Scientist: The target is a bacterial Pleckstrin homology domain-containing protein: MANLFNGLLGNYSEVSPAELKSQYGMYLMPDEKIEMGFKLIRDSFIITDERIILIDHQGVTGKKTRVASISLESIYEVTMETAGTGFDDSEITIHYIQSPYFKSNNVQVSSYKFEFGKKFNVQPIYVALLTLAHQNHKRLNA

The starting nanobody, numbered sequentially along its chain, is: DVQLQASGGGSVQAGGSLRLSCVASQNFSDFLAVGWYRQVPGSQRERVALIFLELYTYAGSVEGRFTISRDNAKNSIYLQMNNLKPEDSAVYYCRAAFGRSYWGQGTQVTVSS

The predicted pose of the binder on its target:
């Protein structure tokens, strides 16, 4: 459903791994397991046992599909921002190491912002991602 | 290398209860995903219960009857299974994952009518 308009009123929810695998399983690596995910208006935010997969359907017909990947091991910082009304319109920004050698003095970093619909409570996923970033820090400096 | 040891399986009549245990060779807090899966012969392993990034989820068929728990001090996770049904009969496997999965050797659960 390339042009389905849904969720403008903040009606987003978590989607089952089975449904996500049915729709997006062609983008998984061998033995990769989807652990959780969210389906937004035009894109999906999927967390596997290896990475975050960002699937964005571009254009009017949805013919263009952008698939981006962020390794879970590369995430080092997470920020959350609300619109000042609590959880009605919140954002999570993850910060990750882009370069292949994380302990290199040539580290390149980037960030990606996720916007969640109104009434979606982002605090549990923020704490989860923050915990991941903390564990990554311990592992890299161990 | 991570070692997982699952136990607690057995035979029980429908309506009964069992508690599965899984002990890890390192802290379960080191993993992003820890949980229980089950498999009947000829089918793929299916997720039964999962703790992922401190979030809890269950298969619809076991919700309200099964409870996953974690005791980090004992490097253990548990699956309390209540009101068991013959359809719950399977080999149950524990899993811990961060970048890759580690699996226990499975423990048989058999529920008779």
């Amino acid at each position: 459903m390339a042009n389905l308009f849904n969720g403008l009123l903040g009606n987003y929810s978590e989607v089952s791994p089975a449904e996500l695998k049915s729709q997006y399983g062609m983008y998984l690596m061998p033995d990769e397991k989807i652990e959780m995910g969210f389906k937004l208006i035009r894109d999906s935010f999927i967390i596997t046992d290896e990475r975050i997969i960002l699937i964005d359907h571009q254009g009017v017909t949805g013919k263009k599909t952008r698939v981006a990947s962020i390794s879970l091991e590369s995430i080092y910082e997470v920020t959350m921002e609300t619109a000042g009304t609590g959880f009605d319109d919140s954002e999570i920004t993850i910060h990750y190491i882009q370069s292949p050698y994380f302990k290199s003095n040539n580290v390149q970093v980037s960030s990606y912002k996720f916007e969640f619909g109104k009434k979606f409570n982002v605090q549990p996923i923020y704490v989860a991602l923050l915990t991941l970033a903390h564990q990554n820090h311990k592992r890299l400096n161990a | 290398d991570v070692q997982l040891q699952a136990s607690g399986g057995g035979s029980v009549q429908a309506g009964g209860s069992l508690r599965l245990s899984c002990v890890a060779s390192q802290n379960f807090s080191d993993f992003l995903a820890v949980g229980w899966y089950r498999q009947v012969p000829g089918s793929q392993r299916e997720r039964v219960a999962l703790i992922f990034l401190e979030l809890y989820t269950y298969a619809g068929s076991v919700e309200g009857r099964f409870t996953i728990s974690r005791d980090n001090a004992k490097n253990s996770i548990y699956l309390q299974m209540n009101n068991l049904k013959p359809e719950d009969s399977a080999v149950y496997y524990c899993r811990a994952a961060f970048g890759r999965s580690y699996w226990g050797q499975g423990t048989q659960v058999t529920v008779s009518s």

Colleague: All structures and binding effects here are predicted by computation, not measured.

Scientist: The first mutant takes the binder's phenylalanine 98 to leucine and glycine 99 to valine, in CDR3. Phe98 rests against target Glu73, Leu132 and Arg139, and Gly99 hydrogen-bonds to target Asp49, backbone to backbone. What happens?

Colleague: Predicted affinity decreases sharply, with no reliable pose, so the starting design remains the reference. Valine may strain a backbone shape that glycine allows, or the ring may be missed.

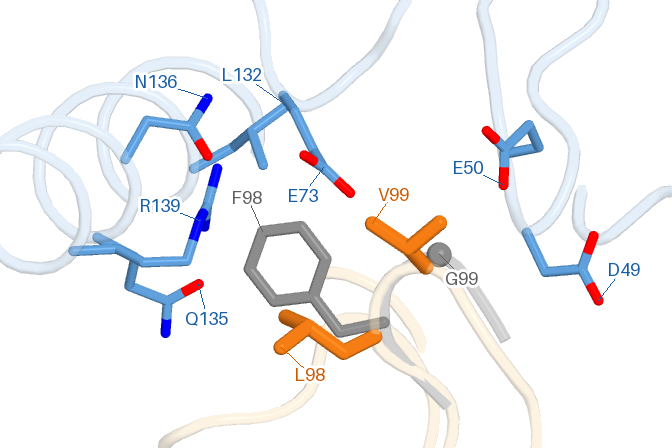
Phenylalanine 98 to leucine and glycine 99 to valine, overlaid on the earlier pose near target Asp49, Glu73 and Arg139, with old side chains gray, new ones orange and target residues blue. These views use one predicted model apiece and draw its polar contacts as dashes; the discussion ignores those that don't recur across predictions.

Scientist: What about leucine 50 to isoleucine in CDR2, with arginine 100 to methionine? The originals only graze target Glu35 and Asp49, respectively.

Colleague: Predicted binding is much weaker, and the placement is uncertain. Such faint contacts explain little, though losing a positive charge near an acidic patch could matter.

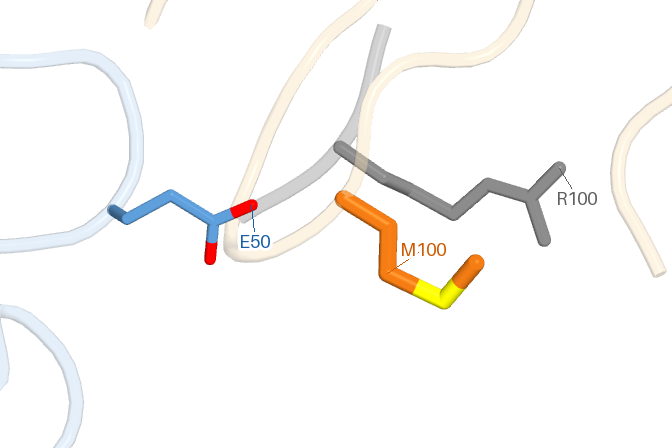
Arginine 100 to methionine, beside target Glu50.

Scientist: Next come serine 29 to leucine, leucine 53 to arginine and serine 101 to alanine. Ser29 has a backbone hydrogen bond with target Gln135, Leu53 meets target Ala128, and Ser101 brushes target Asp49.

Colleague: There is a large decrease in predicted affinity and no dependable pose. One possibility is that charged arginine suits the nonpolar helix surface poorly.

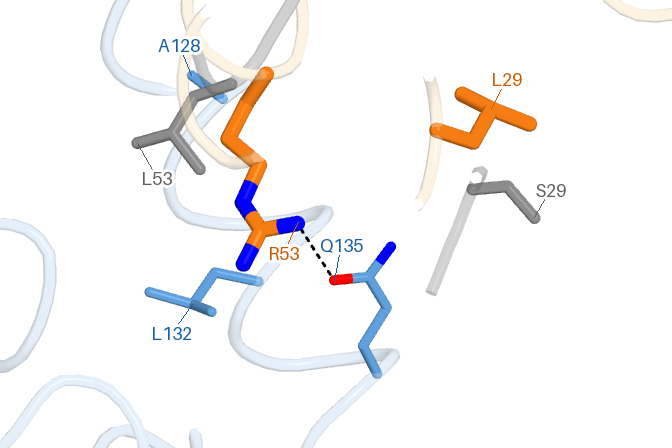
Leucine 53 to arginine and serine 29 to leucine, with target Ala128, Leu132 and Gln135.

Scientist: And alanine 33 to arginine, leucine 55 to proline and arginine 95 to lysine? Ala33 and Leu55 skim target Glu35 and Met36, respectively. Arg95 lies against target Lys33 and forms salt bridges with Glu35 and Asp49.

Colleague: Predicted binding is far weaker, with no clear docking. Lysine may not span the acids as arginine does, but crowding at 33 or a proline-distorted loop could also be responsible.

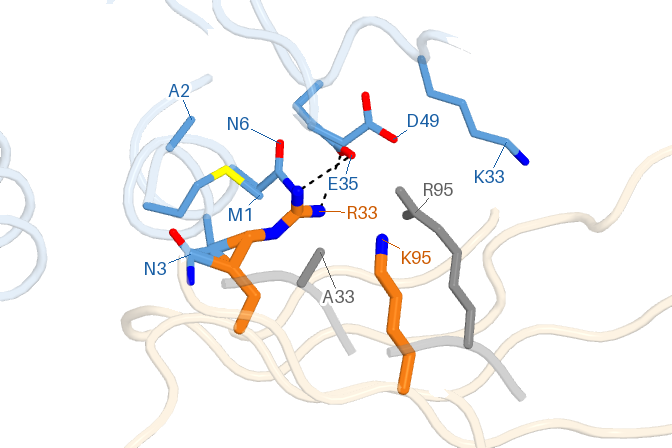
Alanine 33 to arginine and arginine 95 to lysine, near target Lys33, Glu35 and Asp49.

Scientist: Take leucine 32 to glycine, in CDR1, with leucine 55 to isoleucine. Leu32 nestles against target Leu72 and Leu132, while Leu55 hardly reaches target Met36.

Colleague: Predicted affinity decreases steeply, and the pose is unresolved. Glycine probably removes useful hydrophobic contact and loosens the loop.

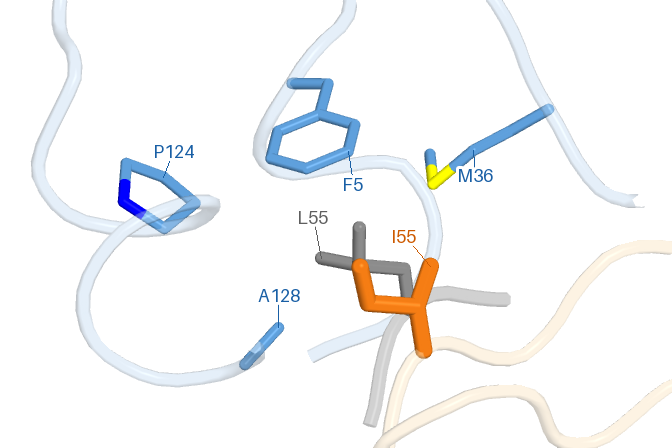
Leucine 55 to isoleucine, near target Met36, Pro124 and Ala128.

Scientist: Suppose leucine 55 to isoleucine comes with leucine 53 to isoleucine and phenylalanine 98 to tryptophan. That alters the contacts with target Met36, Ala128 and the patch around Glu73.

Colleague: Binding is predicted to be much weaker, without a trustworthy pose. The bulkier tryptophan is a suspect, though no change is isolated.

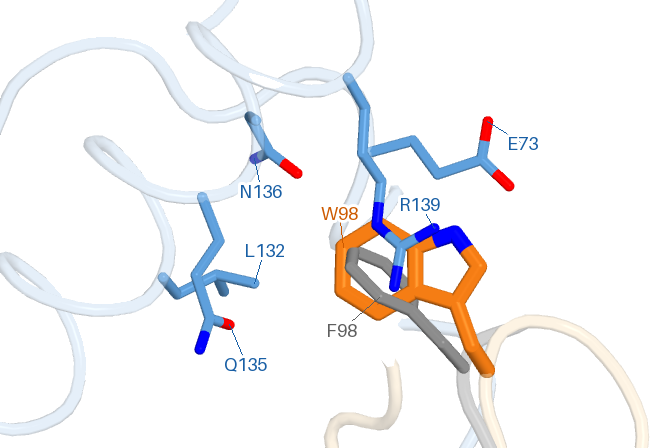
Phenylalanine 98 to tryptophan, with target Glu73, Leu132 and Arg139.

Scientist: How about leucine 32 to tyrosine, phenylalanine 52 to lysine and phenylalanine 98 to leucine? Leu32 and Phe98 share target Leu132, and Phe52 covers target Glu35, Met36 and Ile47.

Colleague: Predicted affinity decreases greatly, and no convincing complex emerges. Lysine would put a charge against nonpolar side chains, and tyrosine may be too large at 32.

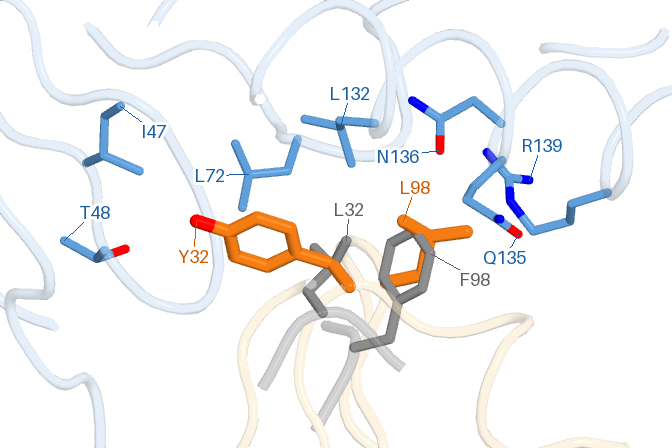
Phenylalanine 98 to leucine and leucine 32 to tyrosine, near target Leu72, Leu132 and Arg139.

Scientist: What of phenylalanine 98 to glycine and glycine 99 to glutamate, where the ring meets target Glu73, Leu132 and Arg139 and the backbone pairs with Asp49?

Colleague: Much weaker binding is predicted, with no settled pose. The ring's packing is gone, and glutamate may be repelled by target Asp49 and Glu50.

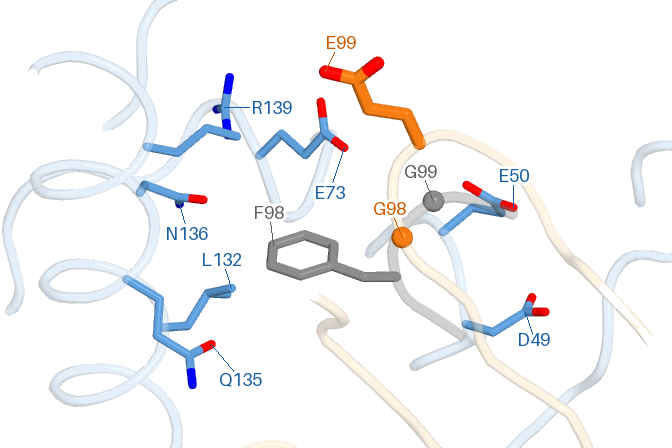
Phenylalanine 98 to glycine and glycine 99 to glutamate, near target Asp49, Glu50 and Glu73.

Scientist: Then phenylalanine 52 to asparagine and serine 101 to threonine? Phe52 sits on target Glu35, Met36 and Ile47, and Ser101 scarcely contacts target Asp49.

Colleague: Predicted affinity decreases markedly, and the docking is unreliable. As with lysine, a polar residue at 52 probably covers that hydrophobic patch poorly.

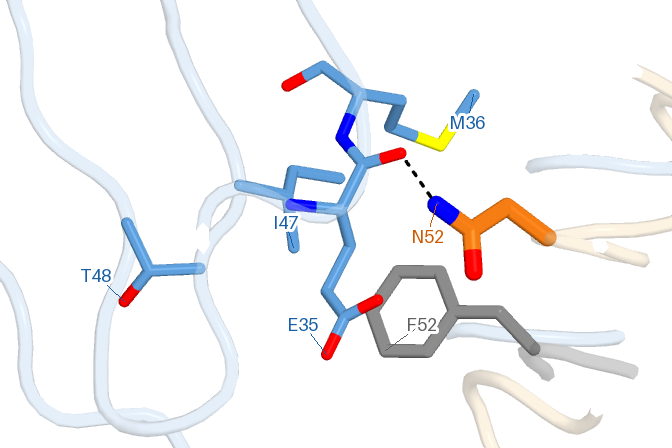
Phenylalanine 52 to asparagine, with target Glu35, Met36 and Ile47.

Scientist: Consider leucine 32 to valine and tyrosine 56 to phenylalanine. Leu32 touches target Leu72 and Leu132, while Tyr56 has no consistent target contact.

Colleague: Predicted binding is much stronger, and this mutant becomes the reference. Val32 contacts target Asp49 and Leu72, while Phe56 still makes no lasting contact. Binder Phe52 gains target Thr48, and binder Leu53 trades Ala128 for Ile47 and Leu132. Binder Ser29 loses its hydrogen bond, and Phe98 leaves target Leu132. The smaller valine may let the loops settle better, though Phe56 could help indirectly.

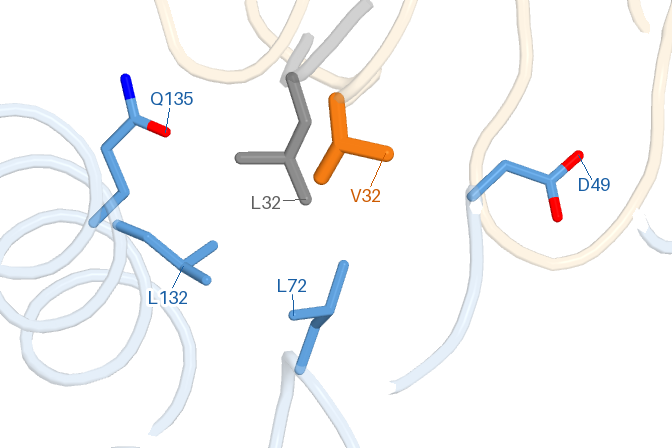
Leucine 32 to valine, with target Asp49, Leu72 and Leu132.

Scientist: Now phenylalanine 52 to leucine, glutamate 54 to threonine and leucine 55 to isoleucine. In this reference, Phe52 contacts target Glu35, Met36, Ile47 and Thr48. Glu54 grazes target Thr131 and Gln135, and Leu55 meets target Met36 and Ala128.

Colleague: Predicted affinity increases, so all three are carried forward. Leu52 keeps its partners except Thr48, and Ile55 keeps both. Thr54 fits against target Val127, Ala128 and Thr131, hydrogen-bonding to the Ala128 backbone. Binder Ser29 regains its bond, Ala33 meets target Glu35, and Leu53 moves from target Ile47 back to Ala128. Threonine's closer fit plausibly helps, but the credit cannot be divided.

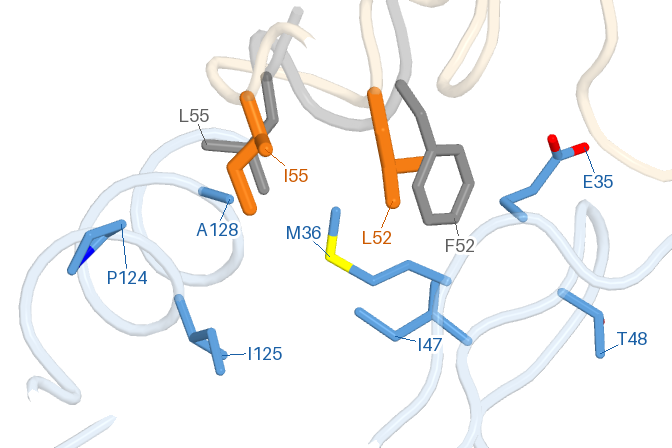
Phenylalanine 52 to leucine and leucine 55 to isoleucine, near target Met36, Ile47 and Ala128.

Scientist: What about leucine 50 to lysine and threonine 54 to isoleucine? Leu50 now leans on target Glu35, and Thr54 has that packing and hydrogen bond at target Ala128.

Colleague: The result is a large decrease in predicted affinity. Lys50 gains a salt bridge to target Glu35 and a hydrogen bond to its backbone, but binder Arg47 loses those same interactions, suggesting competition. Ile54 keeps the packing without the hydrogen bond, and binder Trp103 leaves target Lys33.

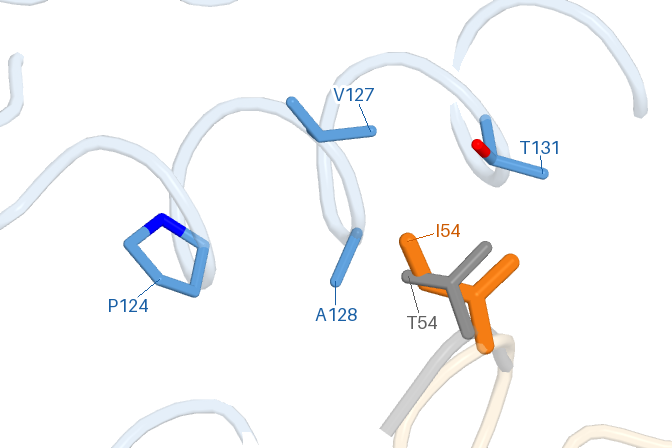
Threonine 54 to isoleucine, with target Val127, Ala128 and Thr131.

Scientist: And serine 29 to tyrosine with leucine 53 to asparagine? Ser29 has its backbone bond with target Gln135, and Leu53 lies on target Ala128 and Leu132.

Colleague: Predicted binding is far weaker, with the pose in doubt. Asparagine may be too polar for that helix face, or tyrosine too bulky at 29.

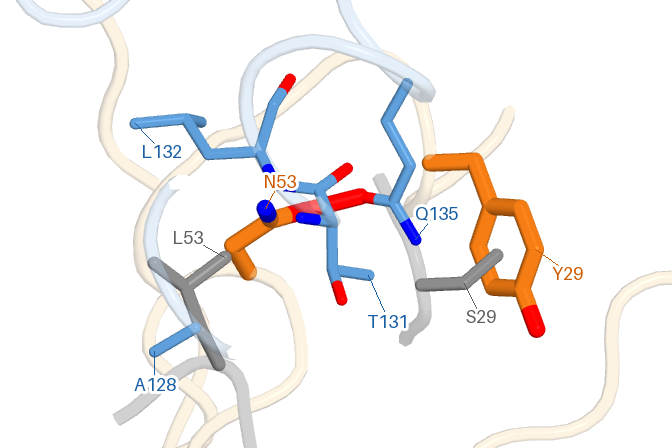
Leucine 53 to asparagine and serine 29 to tyrosine, near target Ala128, Leu132 and Gln135.

Scientist: Next are threonine 54 to phenylalanine, phenylalanine 98 to tyrosine and serine 101 to glutamine. Thr54 sits around target Ala128, Phe98 meets target Leu72, Glu73 and Arg139, and Ser101 brushes target Lys33 and Asp49.

Colleague: Predicted affinity decreases heavily, and no firm placement appears. Every side chain grows, so crowding is plausible, and the hydroxyl at 54 is lost again.

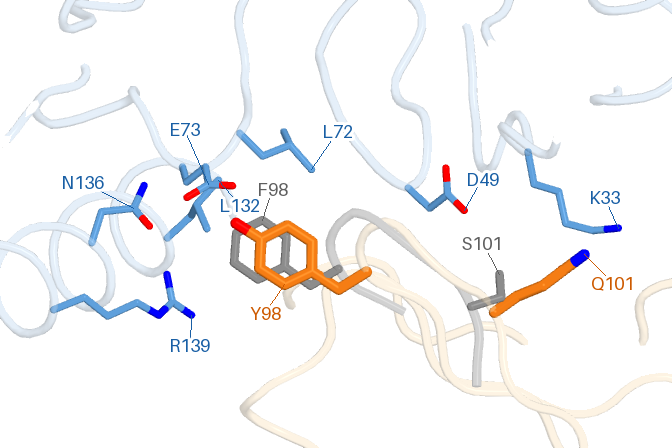
Phenylalanine 98 to tyrosine and serine 101 to glutamine, near target Lys33, Asp49 and Glu73.

Scientist: How does valine 32 to leucine fare with phenylalanine 98 to tryptophan? Val32 touches target Asp49 and Leu72, and Phe98 touches target Leu72, Glu73 and Arg139.

Colleague: Predicted binding is much weaker. Leu32 keeps valine's partners, while Trp98 hydrogen-bonds to target Glu73 and swaps Leu72 for Leu132. However, binder Arg47 loses its salt bridge to target Glu35, Arg95 loses its bridge to Asp49, and Trp103 leaves target Lys33. The added bulk may shift the binder off those anchors.

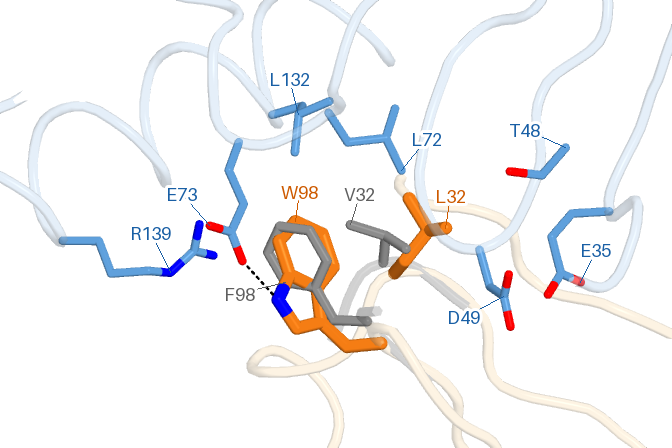
Phenylalanine 98 to tryptophan and valine 32 to leucine, with target Asp49, Leu72 and Glu73.

Scientist: What about leucine 50 to histidine and leucine 53 to isoleucine? Leu50 rests on target Glu35, and Leu53 on target Ala128 and Leu132.

Colleague: Predicted affinity increases, making this the reference. His50 packs against target Glu35 and hydrogen-bonds to it without displacing binder Arg47. Ile53 adds target Thr131. These gains seem to outweigh losing the binder's Ser29 bond, Thr54's contact with target Val127 and Trp103's with target Lys33. Isoleucine at both 53 and 55 appeared earlier in a much poorer mutant, so accompanying changes evidently matter.

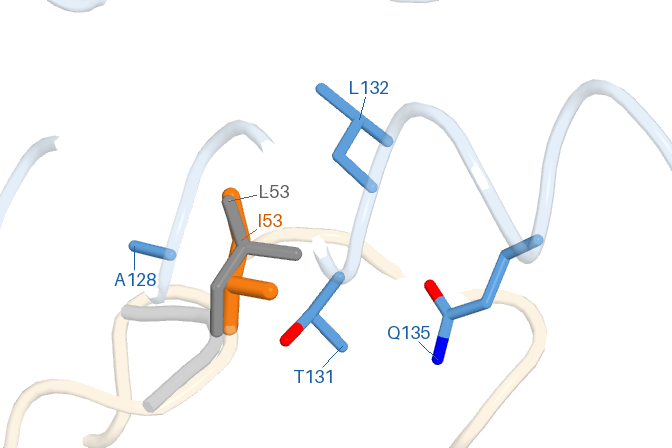
Leucine 53 to isoleucine, with target Ala128, Thr131 and Leu132.

Scientist: Then isoleucine 53 to tyrosine and alanine 97 to arginine? Ile53 contacts target Ala128, Thr131 and Leu132, and Ala97 contacts target Asp49.

Colleague: A steep decrease in affinity is predicted, with no credible pose. Arginine complements the aspartate's charge, but either larger side chain may lack room.

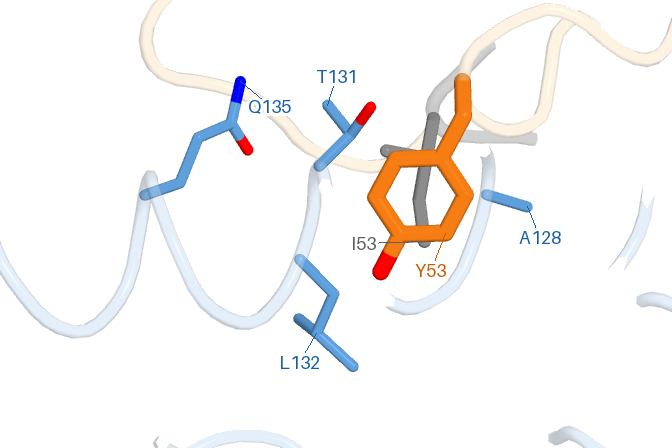
Isoleucine 53 to tyrosine, near target Ala128, Thr131 and Leu132.

Scientist: And histidine 50 to glutamate with phenylalanine 98 to tryptophan? His50 bonds to target Glu35, and Phe98 lies against target Leu72 and Glu73.

Colleague: Predicted binding is far weaker, and the pose is uncertain. Glutamate would likely repel target Glu35, and tryptophan may again crowd its site.

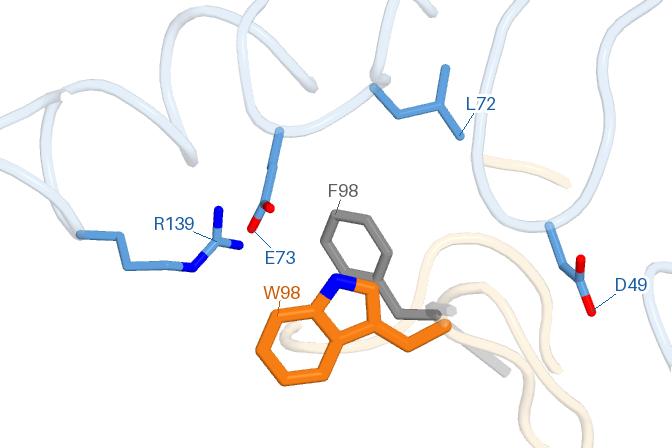
Phenylalanine 98 to tryptophan, overlaid on the earlier pose near target Leu72, Glu73 and Arg139.

Scientist: Which design is best overall?

Colleague: The one carrying Val32, His50, Leu52, Ile53, Thr54, Ile55 and Phe56. It has a confidently modelled interface and much stronger predicted binding than the start: DVQLQASGGGSVQAGGSLRLSCVASQNFSDFVAVGWYRQVPGSQRERVAHILITIFTYAGSVEGRFTISRDNAKNSIYLQMNNLKPEDSAVYYCRAAFGRSYWGQGTQVTVSS

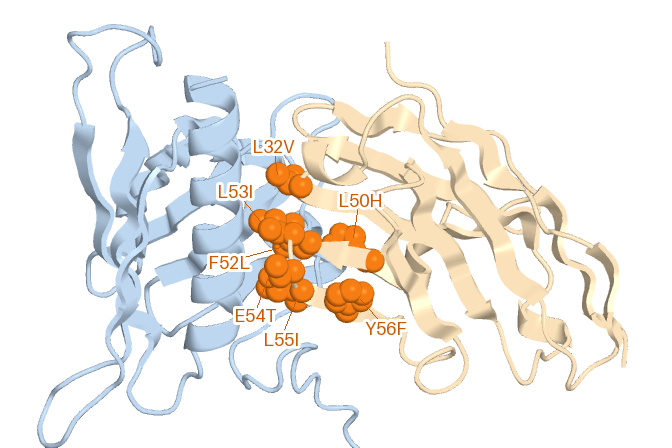
The whole final complex, target pale blue and binder pale orange, with side chains that differ from the start as orange spheres.

Scientist: So what does this target want from a binder?

Colleague: The predictions favor positive or hydrogen-bonding partners for its acids: binder Arg47 and His50 at target Glu35, Arg95 bridging Glu35 and Asp49, and Gly99 pairing with the Asp49 backbone.

Elsewhere they favor compact, largely nonpolar side chains. Binder Val32 and Phe98 meet target Leu72, Leu52 covers Met36 and Ile47, and Ile53 lies along Ala128, Thr131 and Leu132. Binder Thr54 rests on target Thr131, and Ile55 reaches Leu9, Met36 and Ala128.

They disfavor replacing Phe98 or Gly99, polar residues at 52 or 53, extra bulk at 32, 53 or 54, and lysine or glutamate at 50, though all these were tried alongside other changes. A new bond seems a poor trade when it costs the arginine salt bridges.